The target was the quinol monooxygenase YgiN from Actinomycetes.

Target sequence: MIIIYGGITVDPSRIAEVEEAGATFQKASKAEDGCVEYQLSWKVGEPGNLRLLEIWENTDKHQAHKDQPHTKQWTSFIRAAATAPPQFHDVIV

Starting nanobody (VHH), numbered sequentially along the chain: QLQLVESGGGLVQAGGSMRLSCAASRNDNPSYMGWHRQAPGKQRELVAKIEYSRTEYADSVKGRFTISRDNTKNTVYLQMNSLKVEDTAVYYCAARYYWFDYDYWGQGTQVTVSS

Binding was never measured; all structures and outcomes described here are computational predictions.

The first variant carried D101→E in CDR3 of the binder, where the aspartate lay against target T75 and formed a salt bridge with target R79. With this mutation, the binder was predicted to bind about as well as the starting sequence. The glutamate kept the contact with T75 but lost the salt bridge, while the backbone of binder F100 gained a hydrogen bond to R79, which may have compensated. The starting design remained the parent sequence, the best so far and the basis for the next variant.

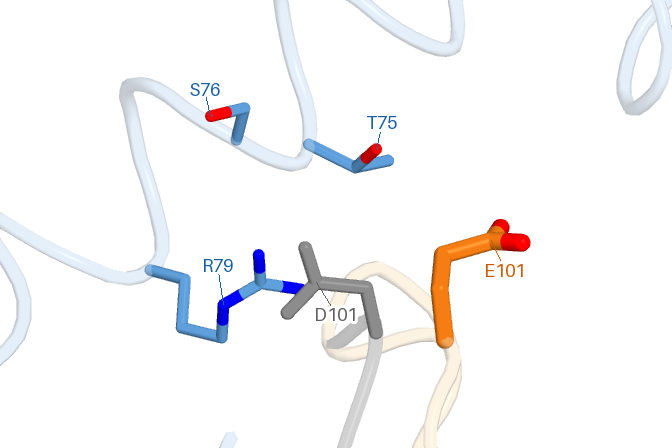
D101→E beside target T75, S76 and R79, with the old side chain in gray, the new one in orange and target residues in blue. The close-ups each come from a single predicted structure, whose polar contacts are dashed; some don't hold up in repeat predictions, and the text doesn't count them.

Y52→M replaced a CDR2 tyrosine that rested on target H62 and D90. Versus the parent sequence, the variant bound better in the model, and it became the new parent. The methionine kept both contacts, and new hydrogen bonds linked binder S53 to target D90 and binder N29 to target Q87 and H89. A nonpolar side chain without the tyrosine hydroxyl may have let the neighboring loops settle against this target strand.

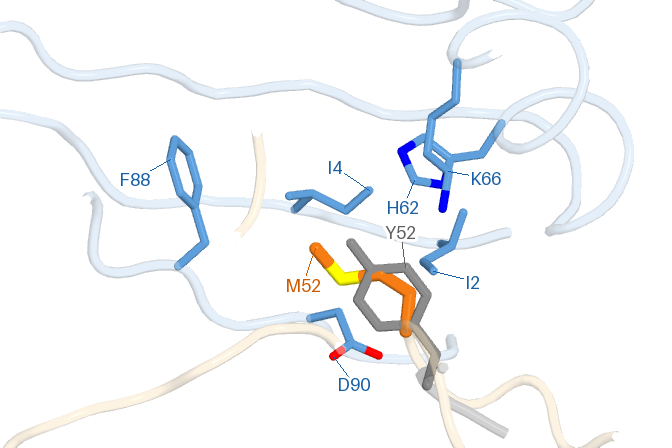
Y52→M with target I2, I4, H62, K66, F88 and D90.

Y98→R altered a CDR3 tyrosine that lay against target E54, H62 and F88 and hydrogen-bonded to E54 and H62. The variant showed far poorer predicted binding and was dropped. The arginine formed a salt bridge with E54 and still touched F88, but no longer engaged H62. A charge pair was apparently a poor substitute for a flat ring that could both pack and hydrogen-bond here.

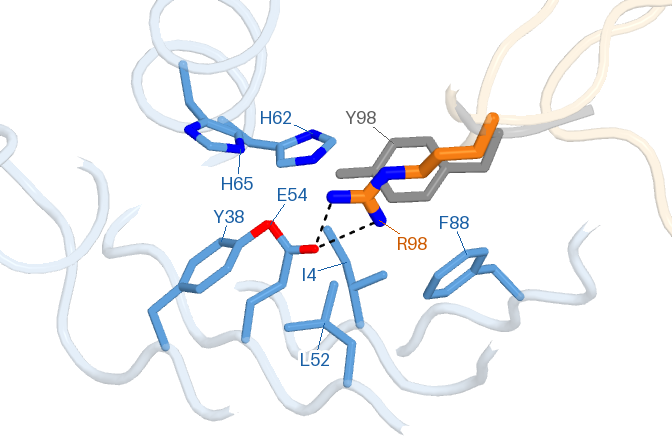
Y98→R among target I4, Y38, L52, E54, H62, H65 and F88.

W99→Y changed the adjacent CDR3 residue, which filled a largely hydrophobic pocket formed by target I8, L52, W74, T75, I78 and F88. In our computational screen, the mutation was predicted to leave binding about the same, and tryptophan was retained. The tyrosine contacted target F25, L52, T71 and W74 and hydrogen-bonded to target Y38, E54 and H65. These bonds to the polar side of the pocket probably offset the nonpolar contacts that were lost.

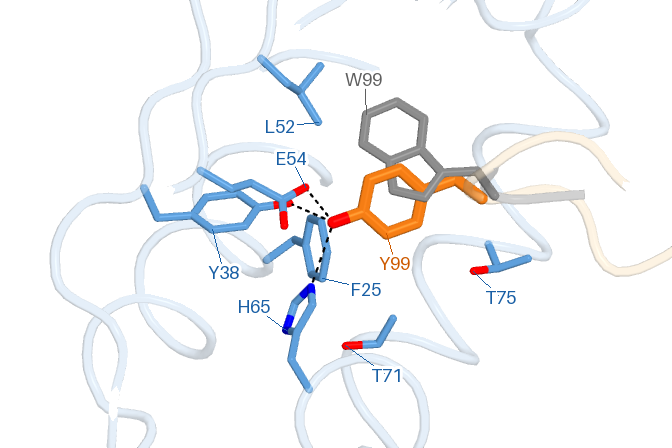
W99→Y with target F25, Y38, L52, E54, H65 and T71.

W99→M put a flexible, nonaromatic side chain in place of the same pocket-filling tryptophan. Carrying it, the binder was impaired in predicted binding relative to the parent sequence, which was kept. The methionine reached target I8, F25, L52, W74 and F88 but not T75 or I78, and binder N29 lost its backbone hydrogen bond to target Q87. It likely filled the pocket less completely, without the compensating hydrogen bonds of tyrosine.

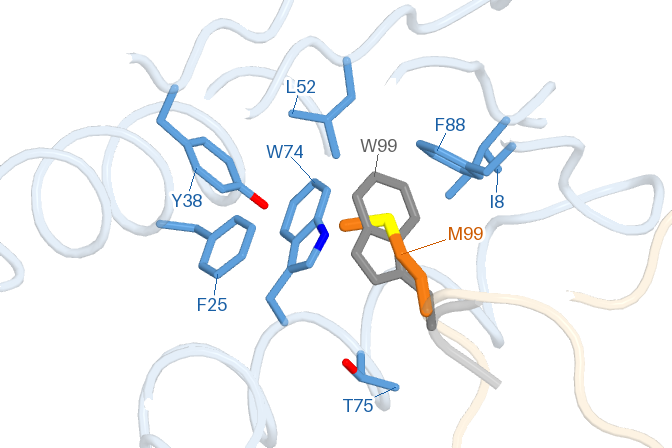
W99→M with target I8, F25, L52, W74, T75 and F88.

Y97→L exchanged a CDR3 tyrosine that lay across target loop residues P85 and P86. Against the parent sequence, the variant was computed to bind worse and was not kept. The leucine touched only P86, and the backbone hydrogen bond to target Q87 shifted from binder N29 to N27. Aromatic rings stack well on prolines, and the smaller, branched side chain presumably could not cover the same surface.

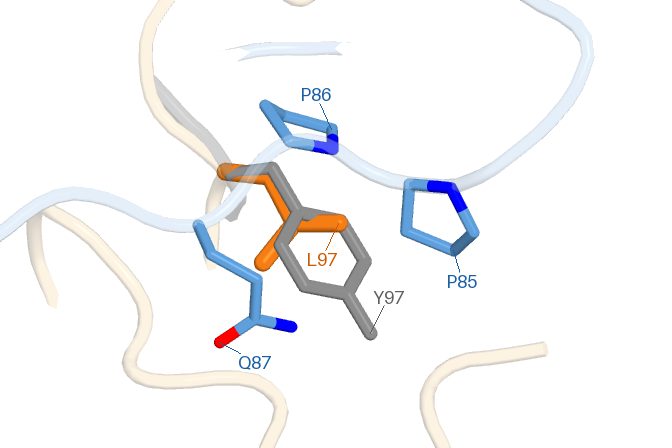
Y97→L beside target P85, P86 and Q87.

D28→N/Y98→F/W99→L combined mutations in CDR1 and CDR3. In the parent sequence, binder D28 hydrogen-bonded to target Q87, Y98 hydrogen-bonded to target E54 and H62, and W99 occupied the pocket. The variant showed much poorer binding in the prediction and was discarded. The model could not place it reliably on the target, so no new contacts could be read. Losing the Y98 hydroxyl and the bulk of W99 may both have mattered, but this variant did not separate the mutations.

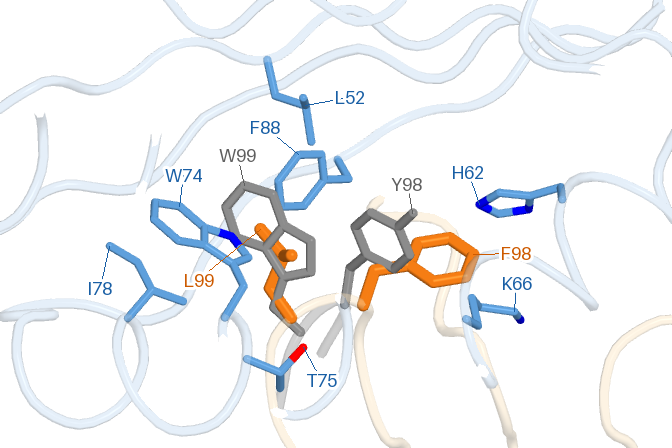
Y98→F/W99→L with target L52, H62, K66, W74, I78 and F88.

Y102→E replaced a CDR3 tyrosine that had no consistent contact with the target in the parent sequence. The screen predicted that this mutation would strengthen binding, and it was carried forward alongside Y52→M. The glutamate lay against target R79 and formed a salt bridge with it. Elsewhere, binder M52 gained contacts with target F88 and H89, while binder N29 lost its hydrogen bonds to the target. Pairing an acid with the positive charge on this target helix was the most likely source of the gain.

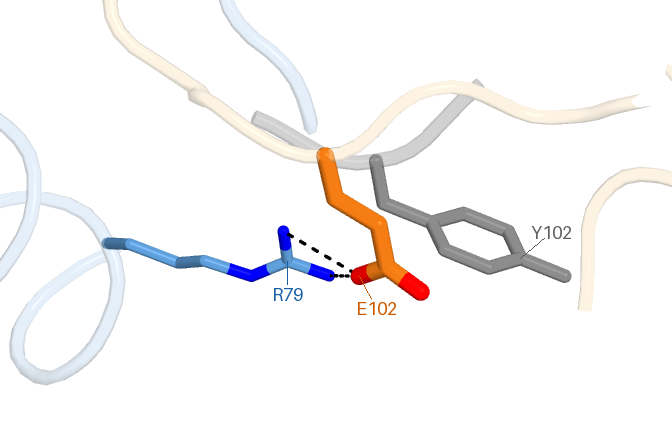
Y102→E beside target R79.

D101→P changed an aspartate that by then only grazed target T75 and R79. With proline there, the binder was essentially unchanged in predicted binding, and the parent sequence stood. The ring rested on both target residues, but binder W99 lost its contact with T75 and binder Y104 its hydrogen bond to R79. The gains and losses may have cancelled.

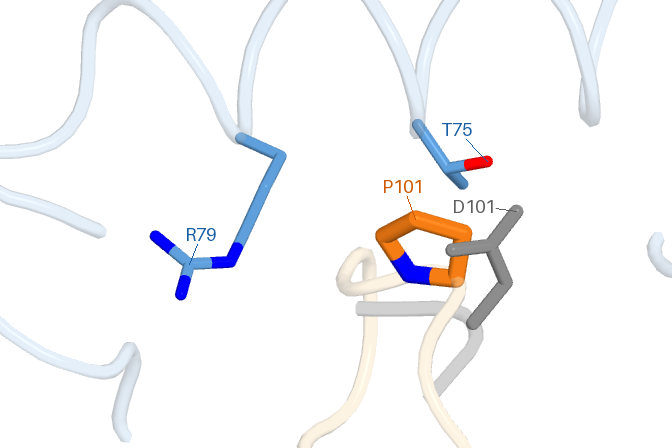
D101→P beside target T75 and R79.

W99→L was then tested alone, replacing a tryptophan that contacted target I8, L40, L50, L52, W74, T75, I78 and F88. Compared with the parent sequence, the variant bound far worse in the model and was rejected. The leucine lost all of this packing and made only a backbone hydrogen bond to T75. Hydrophobicity alone appeared insufficient, perhaps because leucine cannot reach as far into the pocket as tryptophan, tyrosine or even methionine.

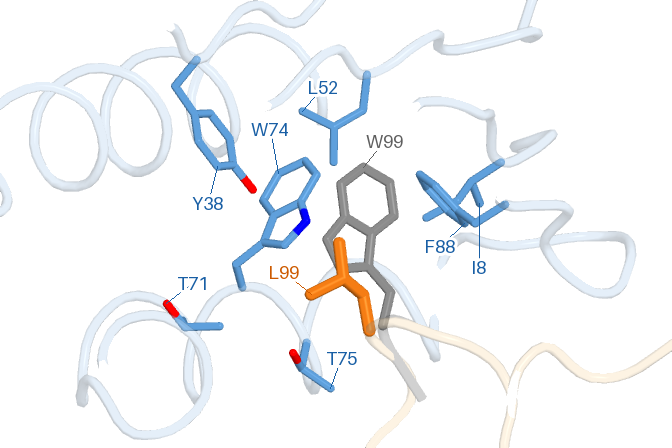
W99→L with target I8, Y38, L52, W74, T75 and F88.

D28→R/M52→F/D101→P made a change in each CDR. Binder D28 had a backbone hydrogen bond to target Q87, M52 lay on target I4, F88, H89 and D90, and D101 brushed target T75 and R79. The variant showed better predicted binding and became the parent sequence. R28 lay against target P85 and hydrogen-bonded to its backbone, F52 kept the contacts of the methionine, and P101 rested on T75 and R79. Binder R26 also reached P85. Since D101→P alone had been neutral, the new CDR1 contacts or the rigid ring at position 52 were plausible causes, but neither was isolated.

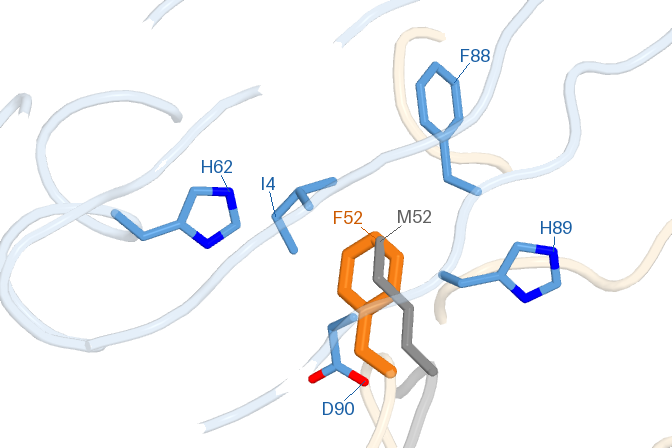
M52→F with target I4, H62, F88, H89 and D90.

F52→Y added a hydroxyl to the ring that sat on target I4, F88, H89 and D90. In the screen, this was predicted to weaken binding, so phenylalanine stayed. The tyrosine lost contact with F88, and binder S53 lost its backbone hydrogen bond to D90. Together with the earlier Y52→M result, this suggested that the site accommodated nonpolar side chains more readily than a ring with a polar tip.

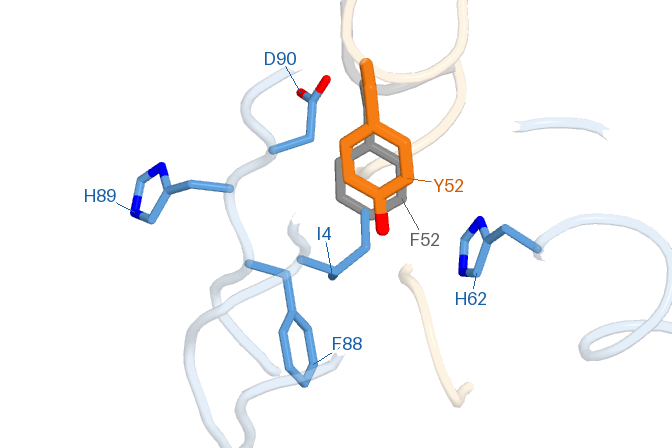
F52→Y with target I4, H62, F88, H89 and D90.

Y98→H replaced the tyrosine that now touched target I4, E54, H62, K66 and F88 and hydrogen-bonded to E54 and H62. Carrying histidine, the binder was about level with the parent sequence in modelled binding, and the mutation was not adopted. H98 kept the hydrogen bond to E54 and the contact with F88, while binder R54 gained a hydrogen bond to target T59. Arginine had also engaged E54 and F88 yet fared far worse, so an aromatic ring able to hydrogen-bond seemed to be the important feature.

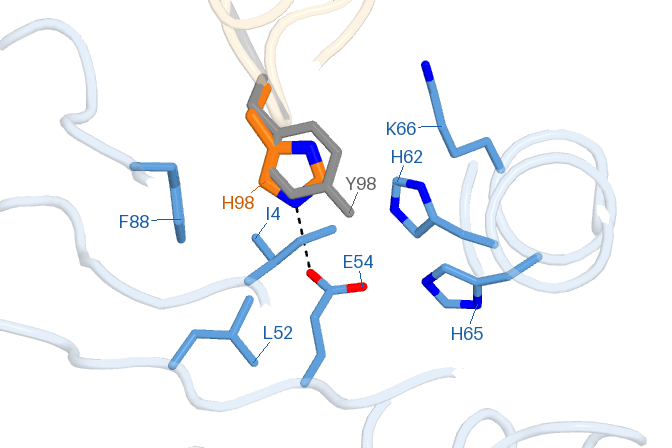
Y98→H among target I4, E54, H62, H65, K66 and F88.

R28→S/R54→V/W99→M changed the binder arginine on target P85, a CDR2 arginine lying near the similarly charged target K66, and the tryptophan in the pocket. The variant showed roughly unchanged predicted binding and did not replace the parent sequence. S28 made no stable contact, V54 touched target T59, and M99 contacted target I8, F25 and W74. The contacts did not clearly explain why W99→M, unfavorable alone in an earlier parent, was tolerated here. Relief of charge repulsion or the rearranged contacts of binder N29 with target Q87 and F88 may have compensated.

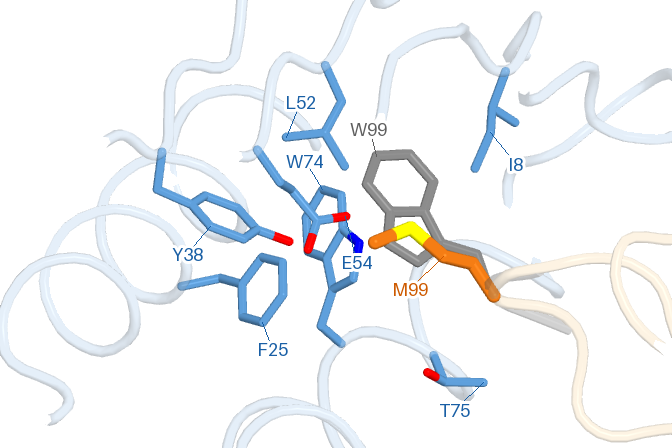
W99→M with target I8, F25, Y38, L52, E54, W74 and T75.

R54→N removed the binder's positive charge near target K66 with no other mutation. Versus the parent sequence, it was expected to bind about equally well, and arginine was kept. The asparagine touched target T59, as valine had. Any repulsion from K66 therefore appeared minor, making its relief a doubtful explanation for the preceding result.

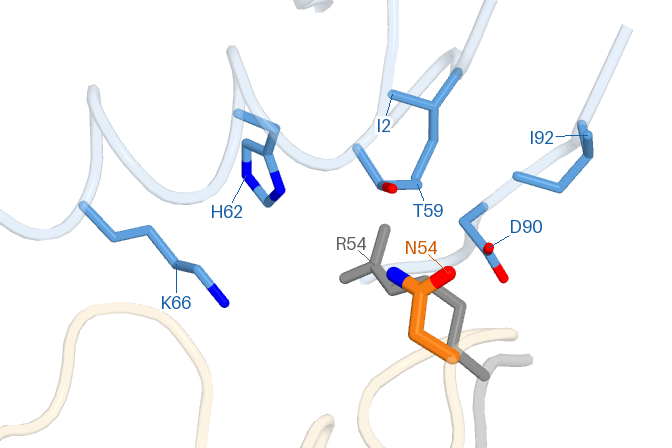
R54→N with target I2, T59, H62, K66, D90 and I92.

F100→Y modified a CDR3 phenylalanine that contacted target I8, R79, A82, P85 and P86. Our screen predicted little change in binding, and the parent sequence was retained. The tyrosine lost the contact with I8, kept the others and hydrogen-bonded to the backbone of target A84. The shared aromatic ring probably supplied most of the interaction.

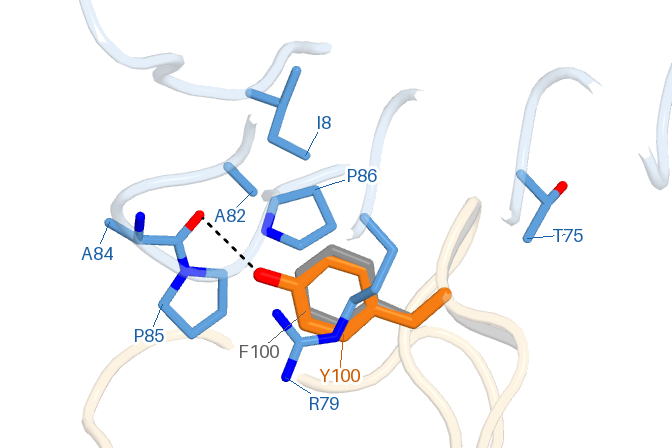
F100→Y with target I8, R79, A82, A84, P85 and P86.

The best design overall differed from the start by D28→R/Y52→F/D101→P/Y102→E. It was predicted to bind far better than the starting nanobody, and its interface was modelled with confidence.

Final sequence: QLQLVESGGGLVQAGGSMRLSCAASRNRNPSYMGWHRQAPGKQRELVAKIEFSRTEYADSVKGRFTISRDNTKNTVYLQMNSLKVEDTAVYYCAARYYWFPEDYWGQGTQVTVSS

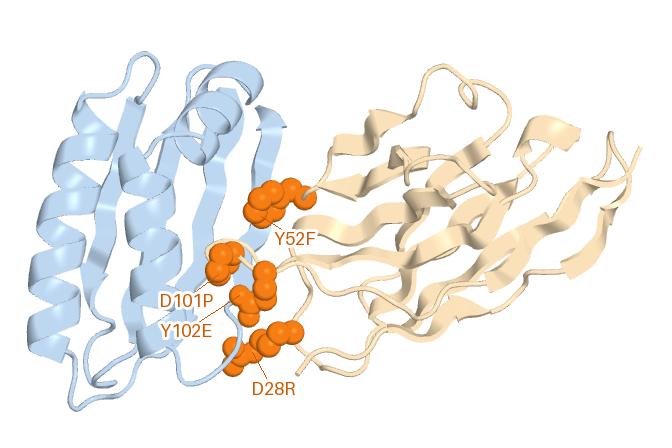
The final complex, with the target in pale blue, the binder in pale orange and the side chains that differ from the start as orange spheres.

Overall, the predictions favored an interface built on the aromatic CDR3 residues 97 to 100. Binder position 99 needed a large side chain in the pocket around target L52 and W74: tryptophan and tyrosine served comparably, whereas methionine was unfavorable alone and tolerated only in one combination. Position 98 suited a ring that could hydrogen-bond to target E54, either tyrosine or histidine. Tyrosine at 97 and phenylalanine or tyrosine at 100 covered target P85 and P86.

Around this core, the predictions favored a nonpolar residue at binder position 52, phenylalanine or methionine, against the target strand from F88 to D90, and glutamate at 102 opposite target R79. Arginine at 28 and proline at 101 were part of the best design without a demonstrated benefit of their own, and positions 54 and 101 tolerated the substitutions tried. The choices to avoid, by predicted binding, were tyrosine at 52, leucine at 97 and, above all, arginine at 98 and leucine at 99.